Scientist: The target is large ribosomal subunit protein uL6 from Ruegeria pomeroyi: MSRIGKKPVELPSGVSAAVSGQTIEVKGPKGARSFTATDDVTITVDGNVVSITPRGMSKRARQQWGMSRTMVANLVAGVTEGFKKELEITGVGYRANAQGNTLKLNLGYSHDVDFTVPAGVTVSTPKQTEIVVEGIDQQQVGEVAAKIREWRSPEPYKGKGIRYKGEFIFRKDGKKK

The starting design is a 63-residue minibinder: DYDEYWRMSAEMQRLHEKMKRGEEVDEEPLEKLLEEFYEKFLEPFFERYFEEEEEEERRRRRQ

Where does it sit?

Colleague: Its two helices lie along the target's helical stretch from K59 to E81, while its N-terminal end reaches the target's F83, K85 and the helix carrying Q138. Every structure and outcome here is computed, with no experimental check.

Scientist: Is F37->L, in the binder's second helix, likely to make it stickier?

Colleague: No, likely unchanged. F37 rests against the target's T70 and N74, and leucine keeps only T70. A smaller hydrophobic side chain appears sufficient, but the starting design remains the running best.

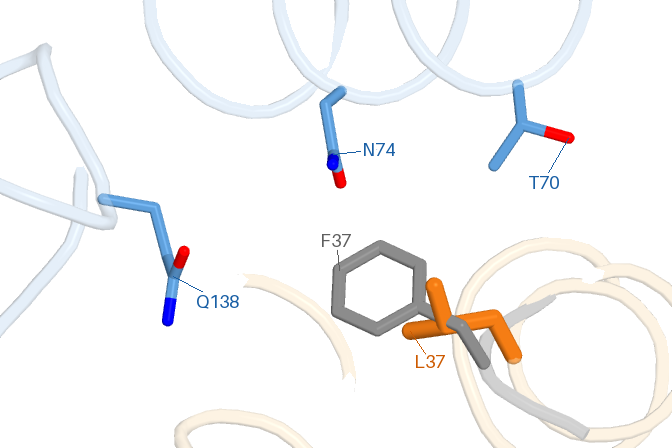
F37->L near the target's T70 and N74, with the old side chain gray, the new one orange and target residues blue. The close-ups each come from a single predicted structure, whose polar contacts are dashed; the discussion ignores those that don't recur across predictions.

Scientist: Could Q13->H/V25->T cost the binder some grip?

Colleague: Yes, the predicted grip loosens. Q13, in the first helix, grazes the target's M71 and Q139, and the backbone of loop residue V25 hydrogen-bonds to the target's Q63. The mutant cannot be placed reliably, so its contacts offer no explanation, and neither mutation can be blamed alone.

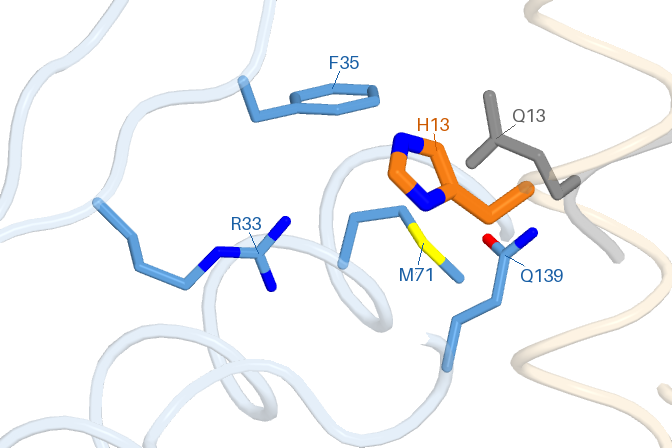
Q13->H near the target's R33, F35, M71 and Q139.

Scientist: Does E23->A, in the loop, push the affinity up or down?

Colleague: Neither, by prediction. E23 only brushes the target's R60, and alanine makes no lasting contact, so that charge seems dispensable.

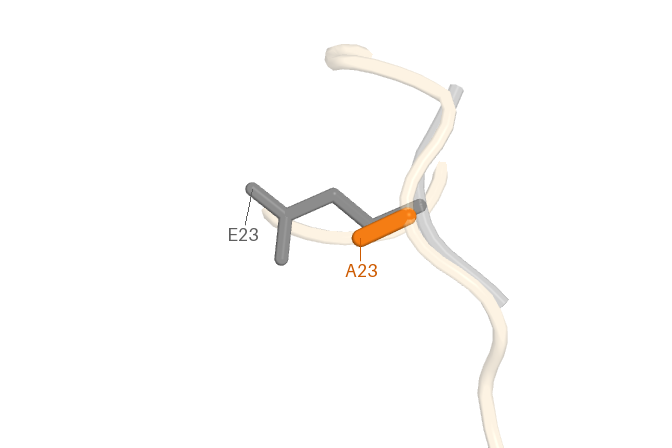
E23->A, with the old binder laid onto the new pose and no target residue near enough to draw.

Scientist: Would Q13->E help or hurt the interaction?

Colleague: Neither, really, in the model. Like glutamine, glutamate skims the target's M71 and Q139, and it also grazes Q138. Such light contact may be why the added charge matters little.

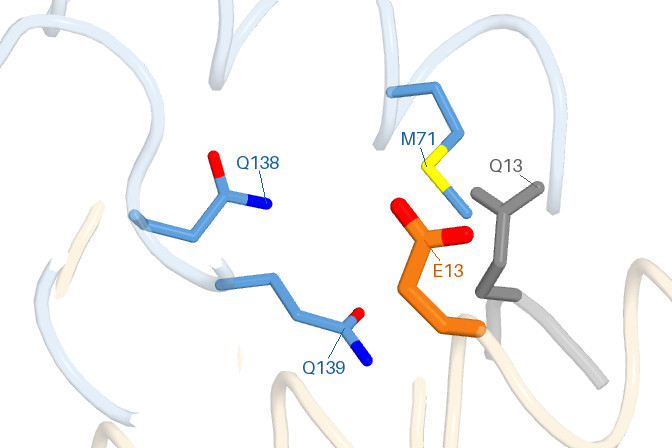
Q13->E beside the target's M71, Q138 and Q139.

Scientist: Is F50->H likely to make the binder stickier?

Colleague: No, likely the same. F50, late in the second helix, covers the target's E10, L11 and P12, while the more polar histidine just reaches E10. That outlying patch apparently contributes little.

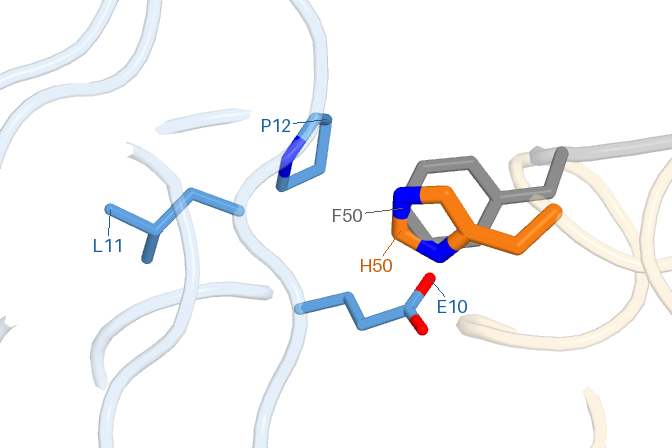
F50->H beside the target's E10, L11 and P12.

Scientist: Could Y2->L cost it some grip?

Colleague: No, the modelled grip stays as before. At the binder's N-terminal tip, tyrosine lies against the target's K85 and Y164, whereas leucine settles on G166. One packing contact may simply replace another.

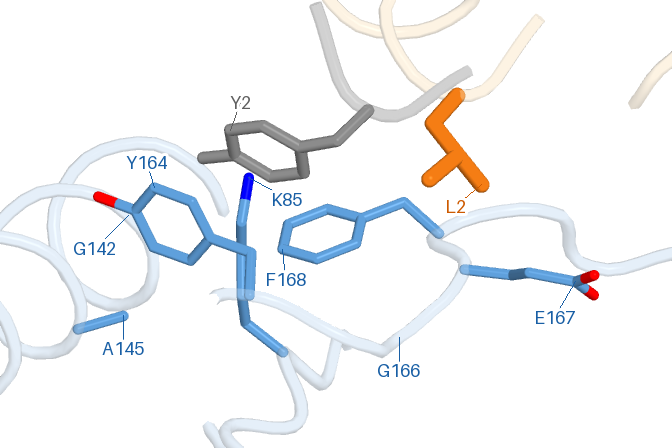
Y2->L near the target's K85, Y164 and G166.

Scientist: I'd welcome your opinion on whether D26->S moves the affinity up or down.

Colleague: Neither direction, the prediction suggests. Both side chains sit in the binder's loop and hardly reach the target's Q63, so there seems little to gain or lose.

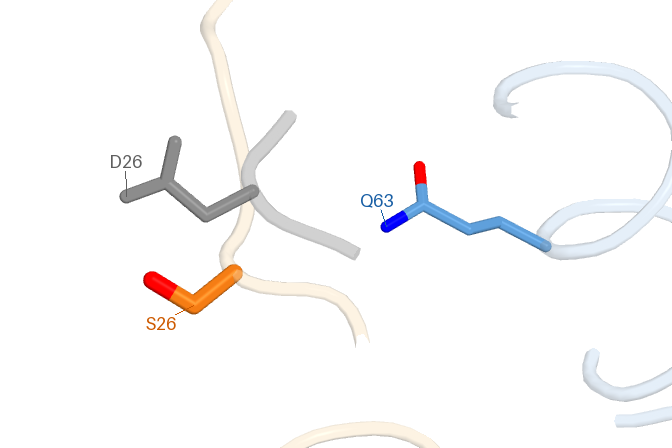
D26->S near the target's Q63.

Scientist: Would F45->Y help or hurt?

Colleague: It is predicted to hurt. F45, in the second helix, nestles against the target's A77, T80 and E81, but tyrosine retains just a glancing contact with E81. Its hydroxyl probably fits poorly there, needing both room and a polar partner. The starting design is still the running best.

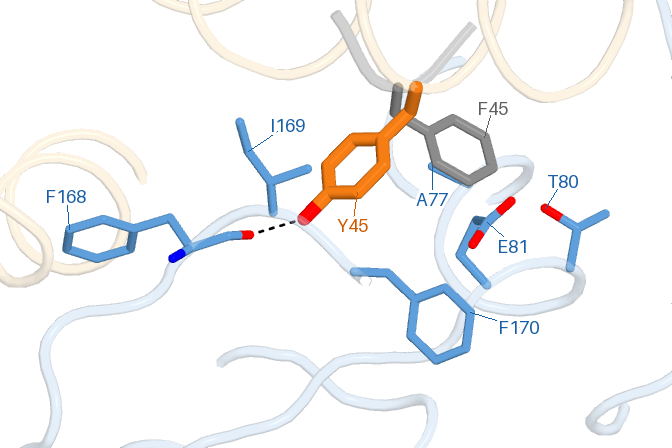
F45->Y beside the target's A77, T80 and E81.

Scientist: Is W6->V, in the first helix, likely to make the binder stickier?

Colleague: Yes, likely stickier. Tryptophan leans on the target's G142, while valine meets Q139. The binder's Y2 also trades the target's Y164 for V141 and a hydrogen bond to the Q138 backbone. Perhaps the broad indole keeps this end from seating well. This mutant becomes the running best.

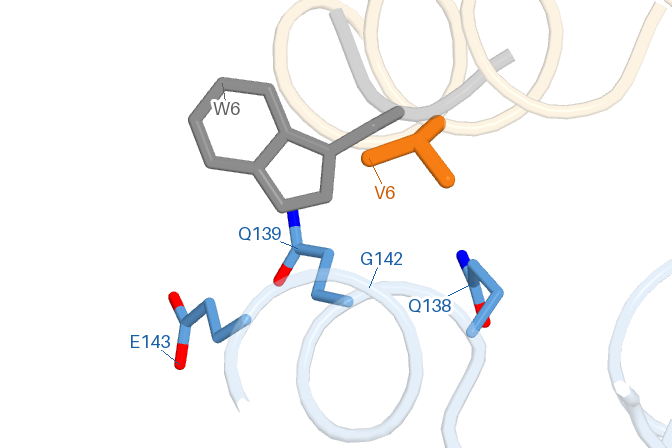
W6->V beside the target's Q138, Q139, G142 and E143.

Scientist: Could M12->K cost it some grip?

Colleague: Yes, the predicted grip loosens sharply. M12, in the first helix, packs against the target's T70 and M71, and lysine holds only T70. The likely trouble is partly burying a charge where a nonpolar side chain fits.

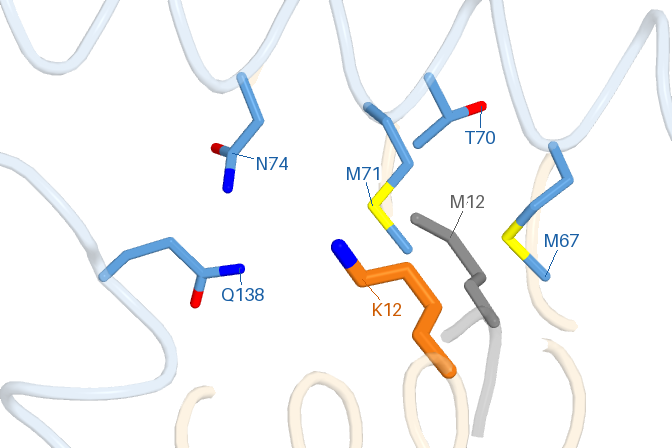
M12->K near the target's M67, T70 and M71.

Scientist: Does E27->G push the affinity up or down?

Colleague: Neither, as computed. E27, at the start of the second helix, touches the target's K59 and forms a salt bridge with R62. Glycine gives up the bridge and only skims M1, K59 and Q63. Water may compete enough to make that ion pair worth little.

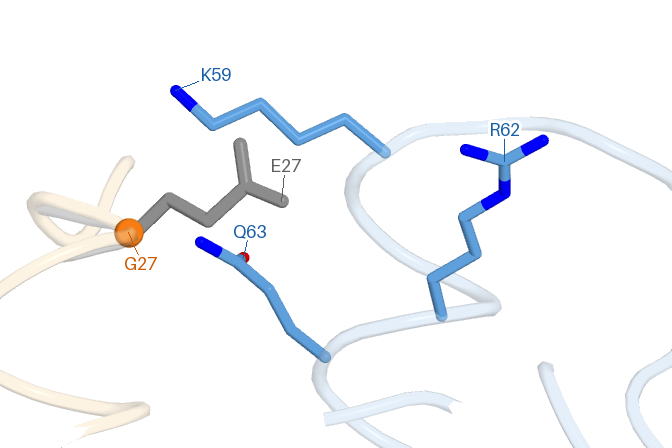
E27->G near the target's K59, R62 and Q63.

Scientist: Would Y5->R/A10->G, both in the first helix, help or hurt?

Colleague: Help, according to the prediction. Arginine does what tyrosine does in the running best, hydrogen-bonding to the target's N74 and lying against F83 and Q138. Its long stem and polar tip suit both jobs. Glycine loses alanine's faint contact with the target's Q139. These contacts don't explain the gain, and neither mutation can be credited alone. Both enter the running best.

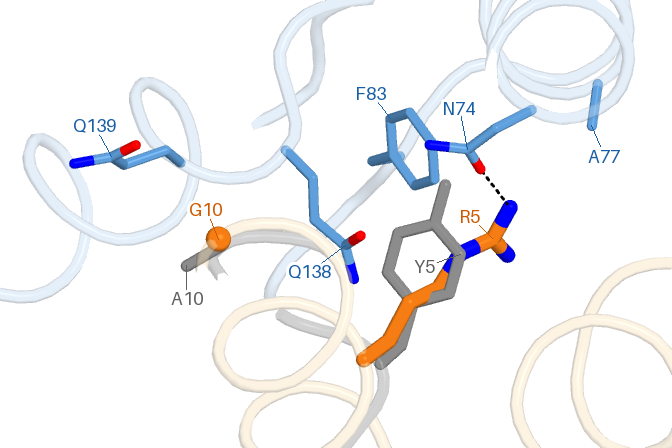
Y5->R/A10->G near the target's N74, F83, Q138 and Q139.

Scientist: Is V6->Y likely to make the binder stickier?

Colleague: Yes, likely stickier. Valine by now rests on the target's Q138. Tyrosine spreads across Q139, G142 and E143, and its backbone hydrogen-bonds to Q139. Nearby, the binder's Y2 leaves Q138 for the target's Y164 and E167, and its D3 meets K85. Since valine improves on tryptophan, size alone isn't the answer. Tyrosine's narrower ring may fit this surface better, though the neighboring mutations could matter too. This is the new running best.

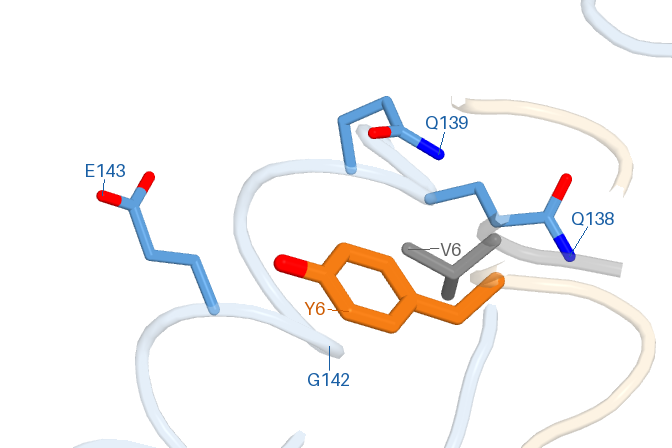
V6->Y beside the target's Q138, Q139, G142 and E143.

Scientist: Could H16->Y, also in the first helix, cost it some grip?

Colleague: No, the grip is expected to stay as before. Histidine hydrogen-bonds to the target's Q64 and packs against M67 and M71. Tyrosine touches all of those, adds F35 and T38, and hydrogen-bonds to the T36 backbone instead. A wider footprint doesn't always bring a gain.

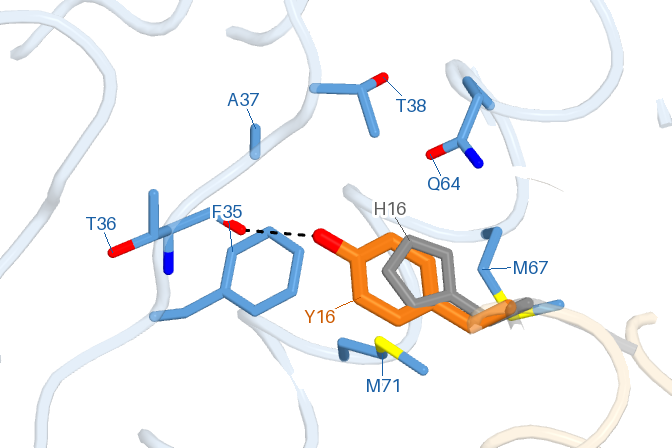
H16->Y among the target's F35, T36, T38, Q64, M67 and M71.

Scientist: Does L15->Y, next door, move the affinity up or down?

Colleague: Neither direction, the model suggests. Leucine and tyrosine both merely graze the target's M67, so the ring seems to find nothing extra to hold.

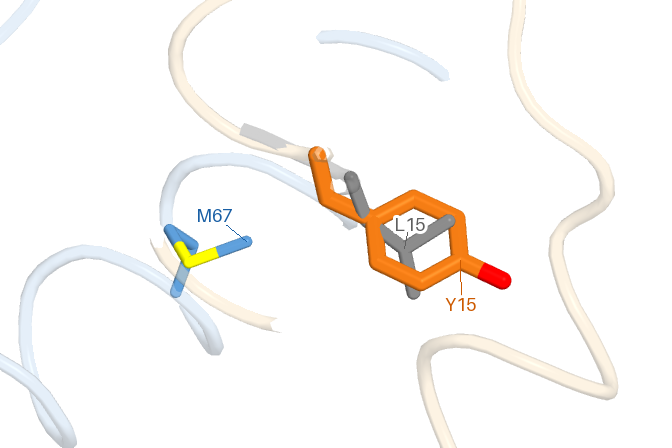
L15->Y near the target's M67.

Scientist: Would R48->K, in the second helix, help or hurt?

Colleague: Neither is predicted. Lysine preserves arginine's salt bridge with the target's E81, so either positive side chain seems to serve.

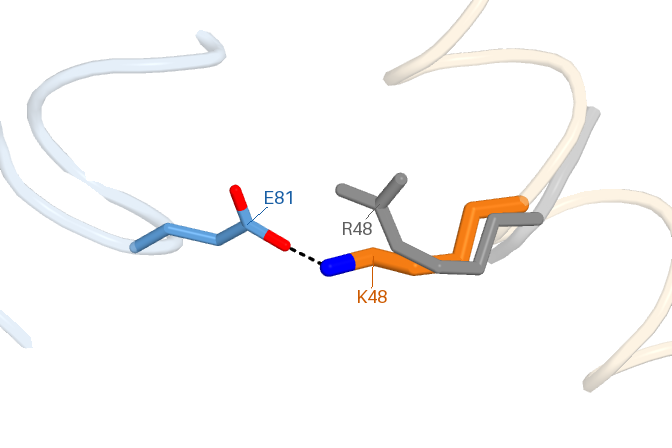
R48->K beside the target's E81.

Scientist: Which design comes out best overall?

Colleague: The one carrying Y5->R/W6->Y/A10->G relative to the start. It is predicted to bind far better than the starting design, with a confidently modelled interface.

Its sequence is: DYDERYRMSGEMQRLHEKMKRGEEVDEEPLEKLLEEFYEKFLEPFFERYFEEEEEEERRRRRQ

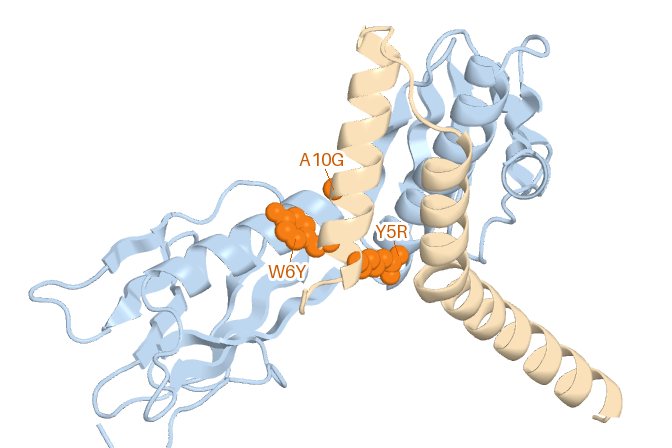
The final complex, with the target pale blue, the binder pale orange and side chains that differ from the start as orange spheres.

Scientist: So what does this target want from a binder?

Colleague: The predictions favor nonpolar side chains along its central helix, especially the binder's M12 against the target's T70, and F45 against A77, T80 and E81. The binder's L30, L34, Y38, L42 and F46 line the same stretch, though none is varied here.

The gains come from the start of the binder's first helix. The predictions favor tyrosine at position 6, across the target's Q139, G142 and E143, and R5 together with G10, with the arginine reaching the target's N74 and F83. They accept either histidine or tyrosine at 16, phenylalanine or leucine at 37, and arginine or lysine at 48. Binder positions 2, 15, 23, 26, 27 and 50 each tolerate the substitution tried.

They argue against lysine at 12, tyrosine at 45, tryptophan at 6, and the combination Q13->H/V25->T.